Substitutions in a helical minibinder against a Thermoflexus HEAT repeat protein

The starting design is a 93-residue minibinder that lays its first two helices against a mostly helical surface of a HEAT repeat domain-containing protein from Thermoflexus sp. All structures and effects described here are predictions, and no binding measurement lies behind them.

Target: MRPGRKSSCCCRGQLCVPQALPHLRRALKDKDPLVRIAAAGALGALRDPQALPRLRRALKNKDPLVRGAAAEALGQLHDPRALPRLLQALKNEDEFVRRAAAKSIGKLSPPEGQRGEILEDLAAMARSADFPPAEAAFEALWGLLTGETD

Starting design: MSKKEEFKKGFKRFRKMYREALKLNKKMKKLAKKNDKDDEEAEELFDEFQYAFVDVLVDLIRGEDPEELLEELIEKAEEWLKKFREDLKKIKE

Backbone model:
């Protein structure tokens, strides 16, 4: 192994993916919100199923950027257990959180027994006069139709 | 080819149309406020268009045939666009 003798921003001694997961899960509680945001993004990209409880908790973080990153990461896990918290996040005060939640709901496949109820909830929200949540619910419906939001 | 597959082929165009209509509606609301104009009728027509759009999406997600709802969507979109053009003309005068 060669340590970072070249002294670049790109570390050569990067942790292997398995070794990084416990550190990333712990980093979700770091004092620095930028660290929490990066940890959420990395856990989502690595699709770590053990991060699910902590990412669901991060949806209640005081920093809206952390909440949005958690919502995005939950969608990347493709775990329908995230659906209840993502549905709540569609009503979030912050626009970034709402958009991230809508995008993530579109990536998830609701269990067959819950699909009708979730669809009715989204449709009612999309028809409401509360425009920011209504727009987010509409985007979630589009995601459910296509399986993605591109 | 099924109707669901045919709709998905044109899905990006429907999404784009909705997003553009939403942007136009937001801009018109700002212009109406700036010029102290009443926008209640235009808002009601946009809401009806939005309702019709959601109804079509719900039918498609459920695997139902939205043919009648598509006709209603087109009618509501035309009503909203007509009002939008009238209001824009009044503001530019």

Binder helix 2 sets F53, V54, L57, V58, L60 and I61 against a hydrophobic patch that includes target L119, F138, L141, W142 and L145, while its D55 forms a salt bridge with target R127. From helix 1, F11 and Y18 meet the same patch, and R15 and R19 pair with target E139. Throughout, residues numbered above 100 belong to the target and the rest to the binder.

Design 1. Y51K replaces a helix 2 tyrosine that rests against target R127. The substitution is predicted to boost binding greatly. K51 still lies along R127, and binder Q50 gains a hydrogen bond to the backbone of target S128. A lysine beside an arginine offers no charge advantage, so the benefit may come from a slimmer, flexible side chain letting the helix settle. This becomes the working design.

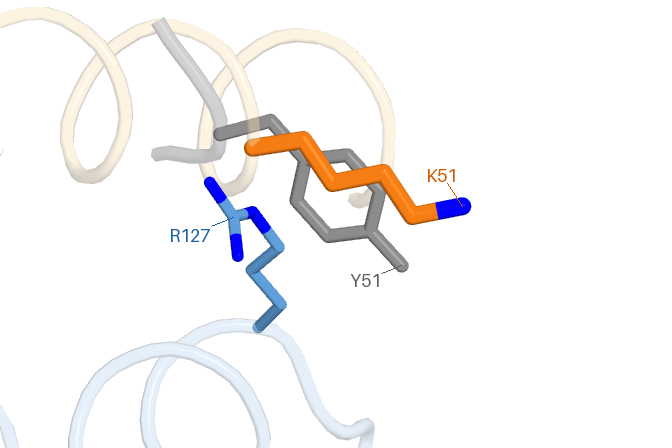
Y51K beside target R127, with the old side chain in gray, the new one in orange and target residues in blue. The close-ups each come from a single predicted structure, whose polar contacts are dashed; the discussion ignores those that don't recur across predictions.

Design 2. F46R and V54T are made together in helix 2, where F46 touches target F131 and V54 touches A123, A126 and R127. Predicted binding is improved. R46 stays against F131, while T54 gives up A123 and hydrogen-bonds to the A126 backbone. Binder F14, D47 and Q50 pick up F138, A129 and A126, respectively, although the L22 contact with F131 and the Q50 bond to S128 disappear. Polar side chains may suit this edge of the site, where target backbone is accessible, but neither substitution can be credited alone. Both are carried forward.

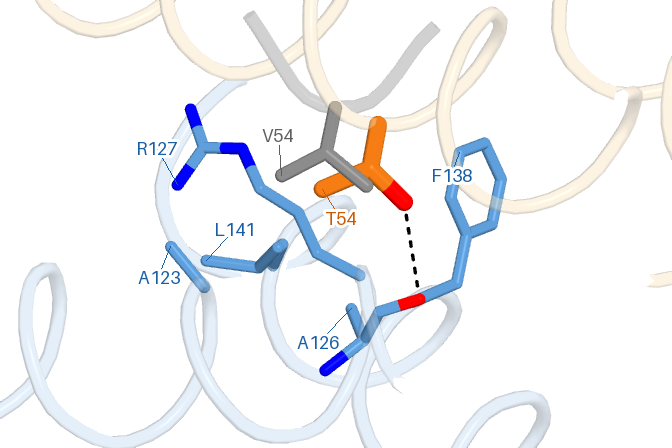
V54T with target A123, A126, R127, F138 and L141.

Design 3. L22Y alters a helix 1 leucine that touches target E135, and D55E lengthens the helix 2 aspartate paired with R127. The pair is expected to reduce affinity sharply. No reliable bound arrangement emerges, so the new contacts cannot be read. A bulky tyrosine could crowd the interface, or a longer acid could misplace the salt bridge, and the two possibilities cannot be separated. The working design keeps L22 and D55.

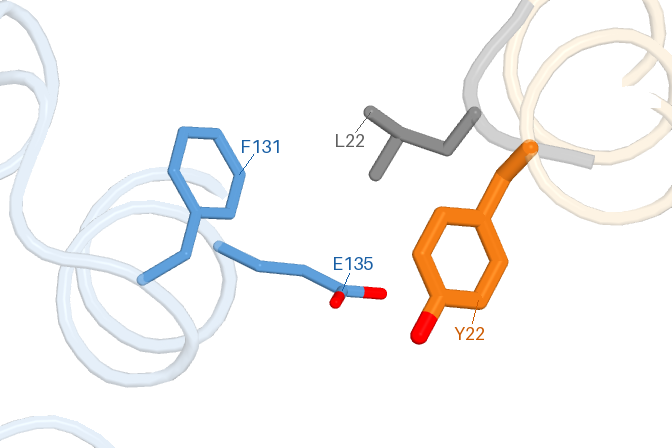
L22Y near target F131 and E135, with the variant overlaid on the earlier design's pose.

Design 4. R15H changes a helix 1 arginine that forms a salt bridge with target E139 and leans on W142. Predicted binding is essentially unchanged. The histidine hydrogen-bonds to both residues and still lies against W142, which may make up for the lost charge pair. R15 stays in the working design.

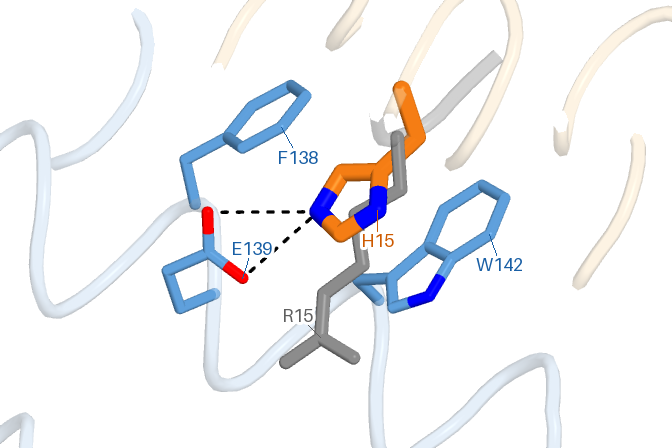
R15H with target F138, E139 and W142.

Design 5. R19N and L60V shorten two side chains: the helix 1 arginine paired with target E139, and a helix 2 leucine that meets L145. Together they are predicted to be harmless, though no gain appears. N19 only grazes E139, whereas V60 still reaches L145. The salt bridge at 19 seems dispensable here, perhaps because R15 still engages the same glutamate. Neither substitution is kept.

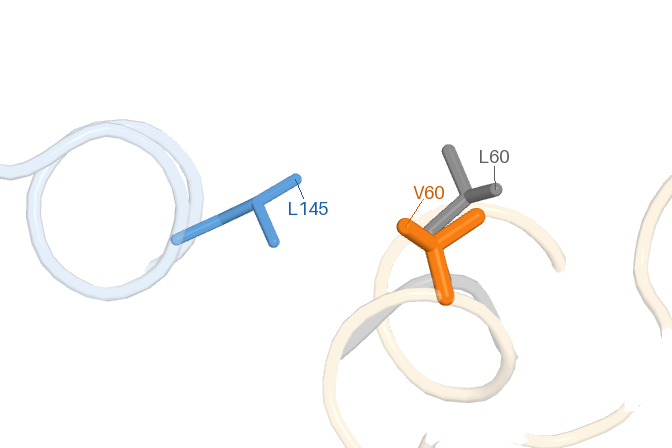
L60V next to target L145.

Design 6. R62K swaps one basic residue for another at the end of helix 2, where the arginine lies against target L119. The design is predicted to bind about as tightly as before. K62 makes the same contact, probably because either side chain can offer its hydrocarbon stem to a leucine. R62 is retained.

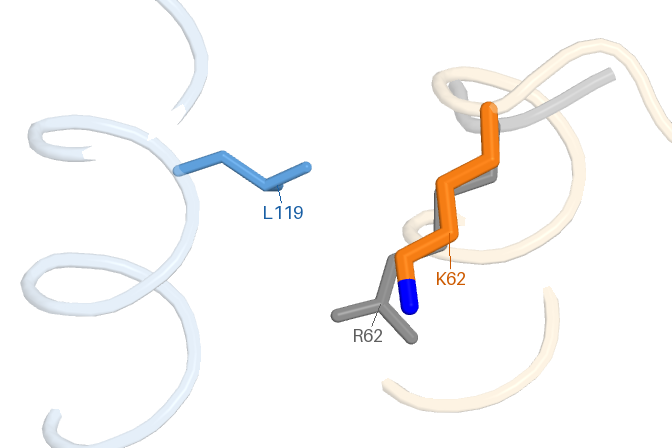
R62K next to target L119.

Design 7. R15H, at the arginine touching target E139 and W142, is now combined with L73F in helix 3, where the leucine has no consistent target contact. This design is predicted to bind more tightly. H15 hydrogen-bonds to and rests against both E139 and W142, while F73 stays out of the interface. Since R15H alone made no difference in the same background, the gain points to L73F or to the combination. The phenylalanine might firm up the binder's own fold, but the contacts do not show this. Both substitutions enter the working design.

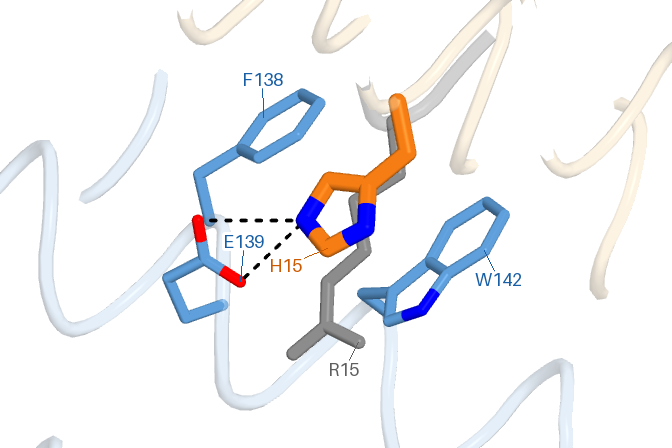
R15H with target F138, E139 and W142, in the design that also carries L73F.

Design 8. F11Q replaces a helix 1 phenylalanine that touches target W142 and L145. The substitution is expected to enhance affinity. Q11 keeps W142 and loses L145, so added contact does not explain the result. This position may lie at the rim of the hydrophobic patch, where a flexible side chain with a polar tip fits more comfortably than a ring. Q11 is carried forward.

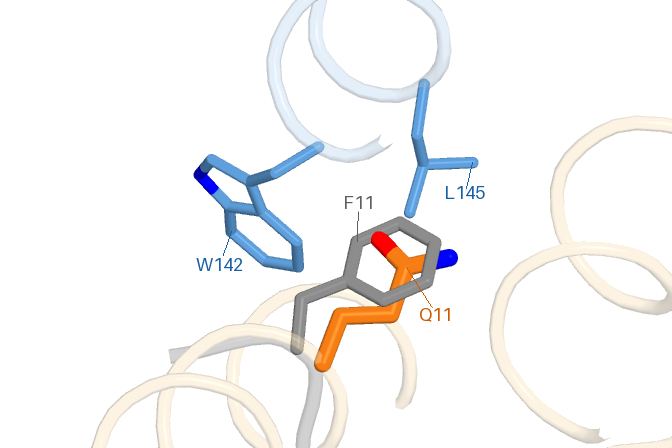
F11Q with target W142 and L145.

Design 9. L57G removes a helix 2 side chain that sits among target F138, L141, W142 and L145. It is predicted to be very harmful. Glycine scarcely reaches F138 and W142, and the binder shifts on the target. New contacts form, including a salt bridge from binder R19 to target D150, but H15 no longer rests against E139, and R46 and D47 leave F131 and A129. The likely cause is a cavity at the center of the interface, perhaps compounded by glycine's poor helix propensity. L57 stays.

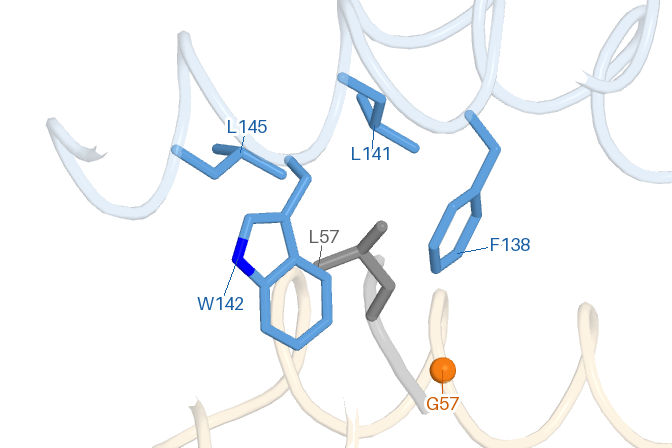
L57G with target F138, L141, W142 and L145.

Design 10. K29M changes a helix 1 lysine that makes no lasting contact with the target. Predicted binding is unchanged. The methionine does not engage the target either, so its added hydrophobicity presumably has nothing to act on. The working design keeps K29.

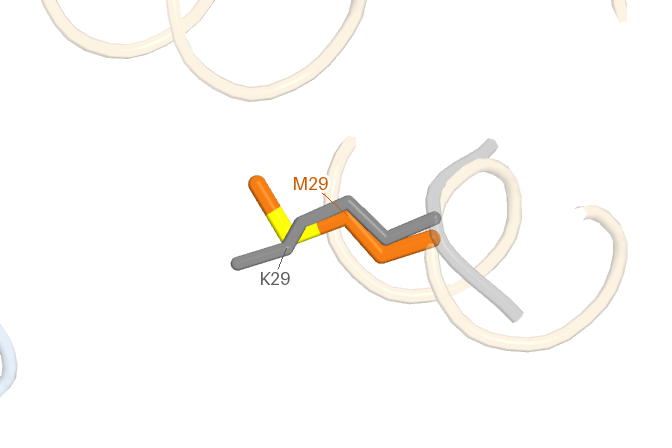
K29M, with no target residue near enough to be drawn.

Design 11. R46Y and R62W put aromatic rings at opposite ends of the helix 2 binding face, replacing arginines that touch target F131 and L119. The pair is predicted to diminish binding. Both contacts persist and Y46 adds a hydrogen bond to E135, but binder D47, Q50 and V58 lose their hold on A129, A126 and L119, respectively. One or both rings may prop the helix away from the surface. Neither is adopted.

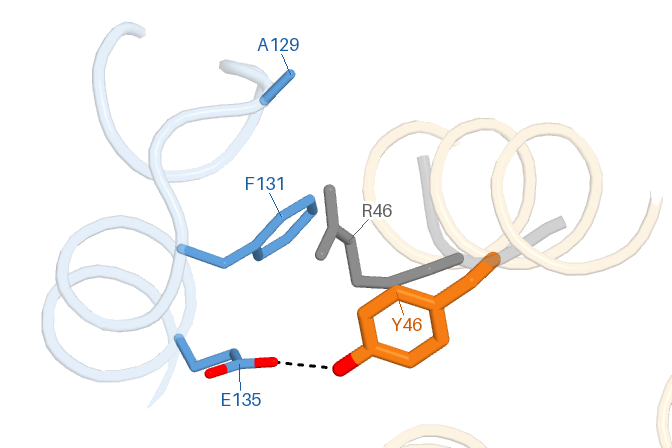
R46Y with target A129, F131 and E135.

Design 12. Q11E puts a negative charge on the helix 1 position that touches target W142. Predicted binding stays about level. E11 meets W142 and also L145. The tolerance of both amide and acid fits a partly exposed position, and regaining L145 brings no evident benefit. Q11 remains.

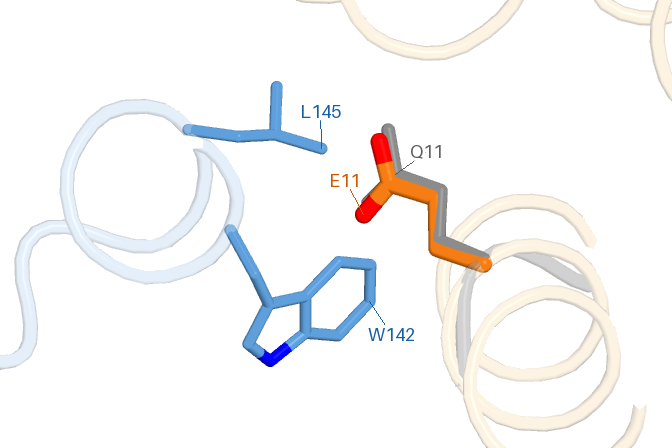
Q11E with target W142 and L145.

Design 13. F14L replaces a helix 1 ring that lies against target F138. The substitution is predicted to be harmless. L14 touches W142 instead, apparently trading one hydrophobic contact for a comparable one. With nothing gained, the working design keeps F14.

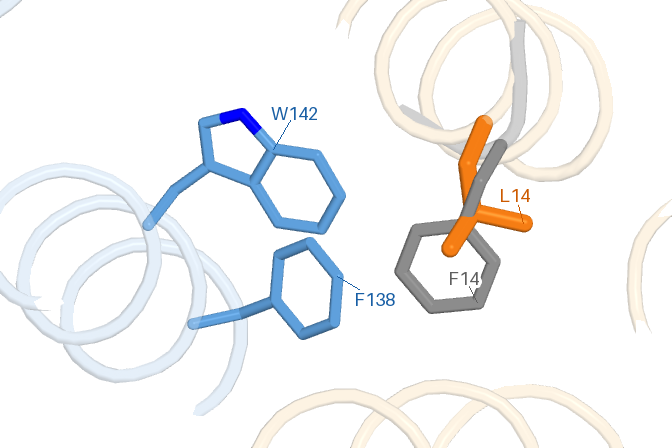
F14L with target F138 and W142.

Design 14. H15M replaces the helix 1 histidine that hydrogen-bonds to target E139 and W142. Affinity is expected to stay much the same. Methionine forms neither bond but lies across F138, E139 and W142, and binder T54 also reaches F138. Nonpolar contact seems able to stand in for polar contact here. H15 is retained.

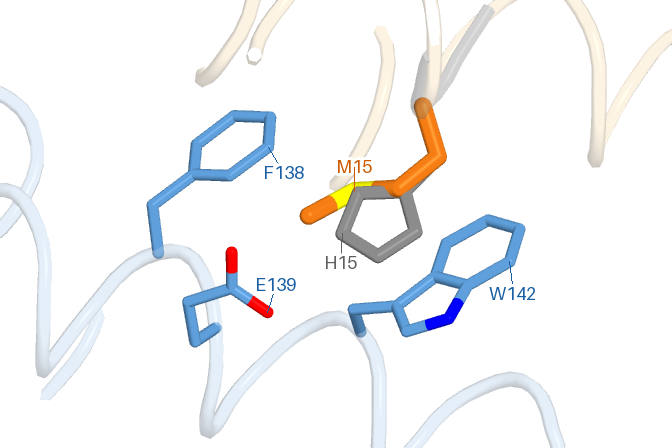
H15M with target F138, E139 and W142.

Design 15. I61L moves the branch point of a helix 2 side chain that touches target L119, L141 and L145. Predicted binding shows no clear change. L61 keeps those partners and adds L144, suggesting that this part of the patch accepts either aliphatic shape. I61 stays.

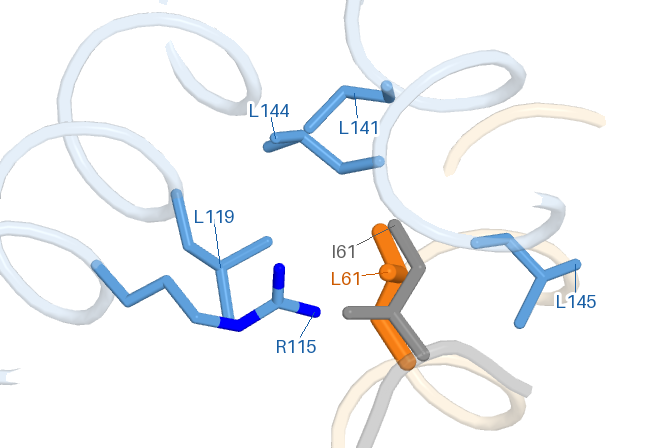
I61L with target R115, L119, L141, L144 and L145.

The best design overall is design 8, which carries F11Q, R15H, F46R, Y51K, V54T and L73F. It is predicted to bind far more tightly than the starting design, and its interface is modelled with confidence.

Final design: MSKKEEFKKGQKRFHKMYREALKLNKKMKKLAKKNDKDDEEAEELRDEFQKAFTDVLVDLIRGEDPEELLEEFIEKAEEWLKKFREDLKKIKE

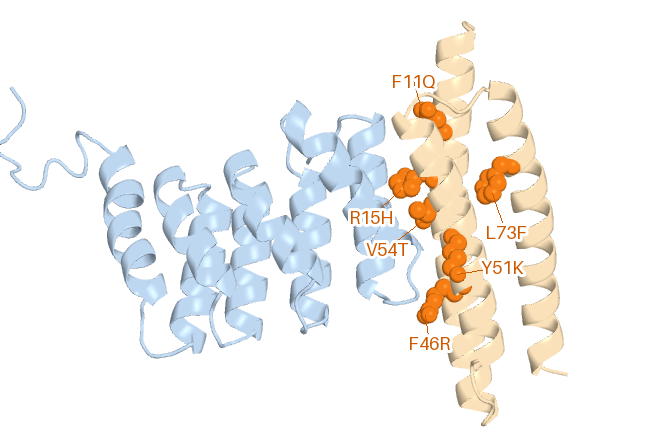
The final complex, with the target in pale blue, the binder in pale orange and side chains that differ from the start as orange spheres.

The predictions favor a binder that fills the target's F138, L141, W142 and L145 patch with a substantial hydrophobic side chain, leucine at 57. Around it, Y18 and F53 cover F138, while V58, L60 and I61 extend the contact toward L119 and L145. Conservative hydrophobic swaps at 14, 60 and 61 are tolerated.

At the margins, the predictions lean toward polar or flexible side chains: lysine at 51 beside target R127, glutamine or glutamate at 11 beside W142, and the R46 and T54 pair near F131 and A126. Binder D55 pairs with R127, and Q50 hydrogen-bonds to the backbone of A126 and A134 in the final model. Position 15 accepts arginine, histidine or methionine, so a salt bridge from there to E139 appears optional. Phenylalanine at 73, away from the interface, is favored alongside H15. The changes predicted to be harmful, and so to be avoided, are emptying position 57, combining L22Y with D55E, and placing large aromatics at both 46 and 62.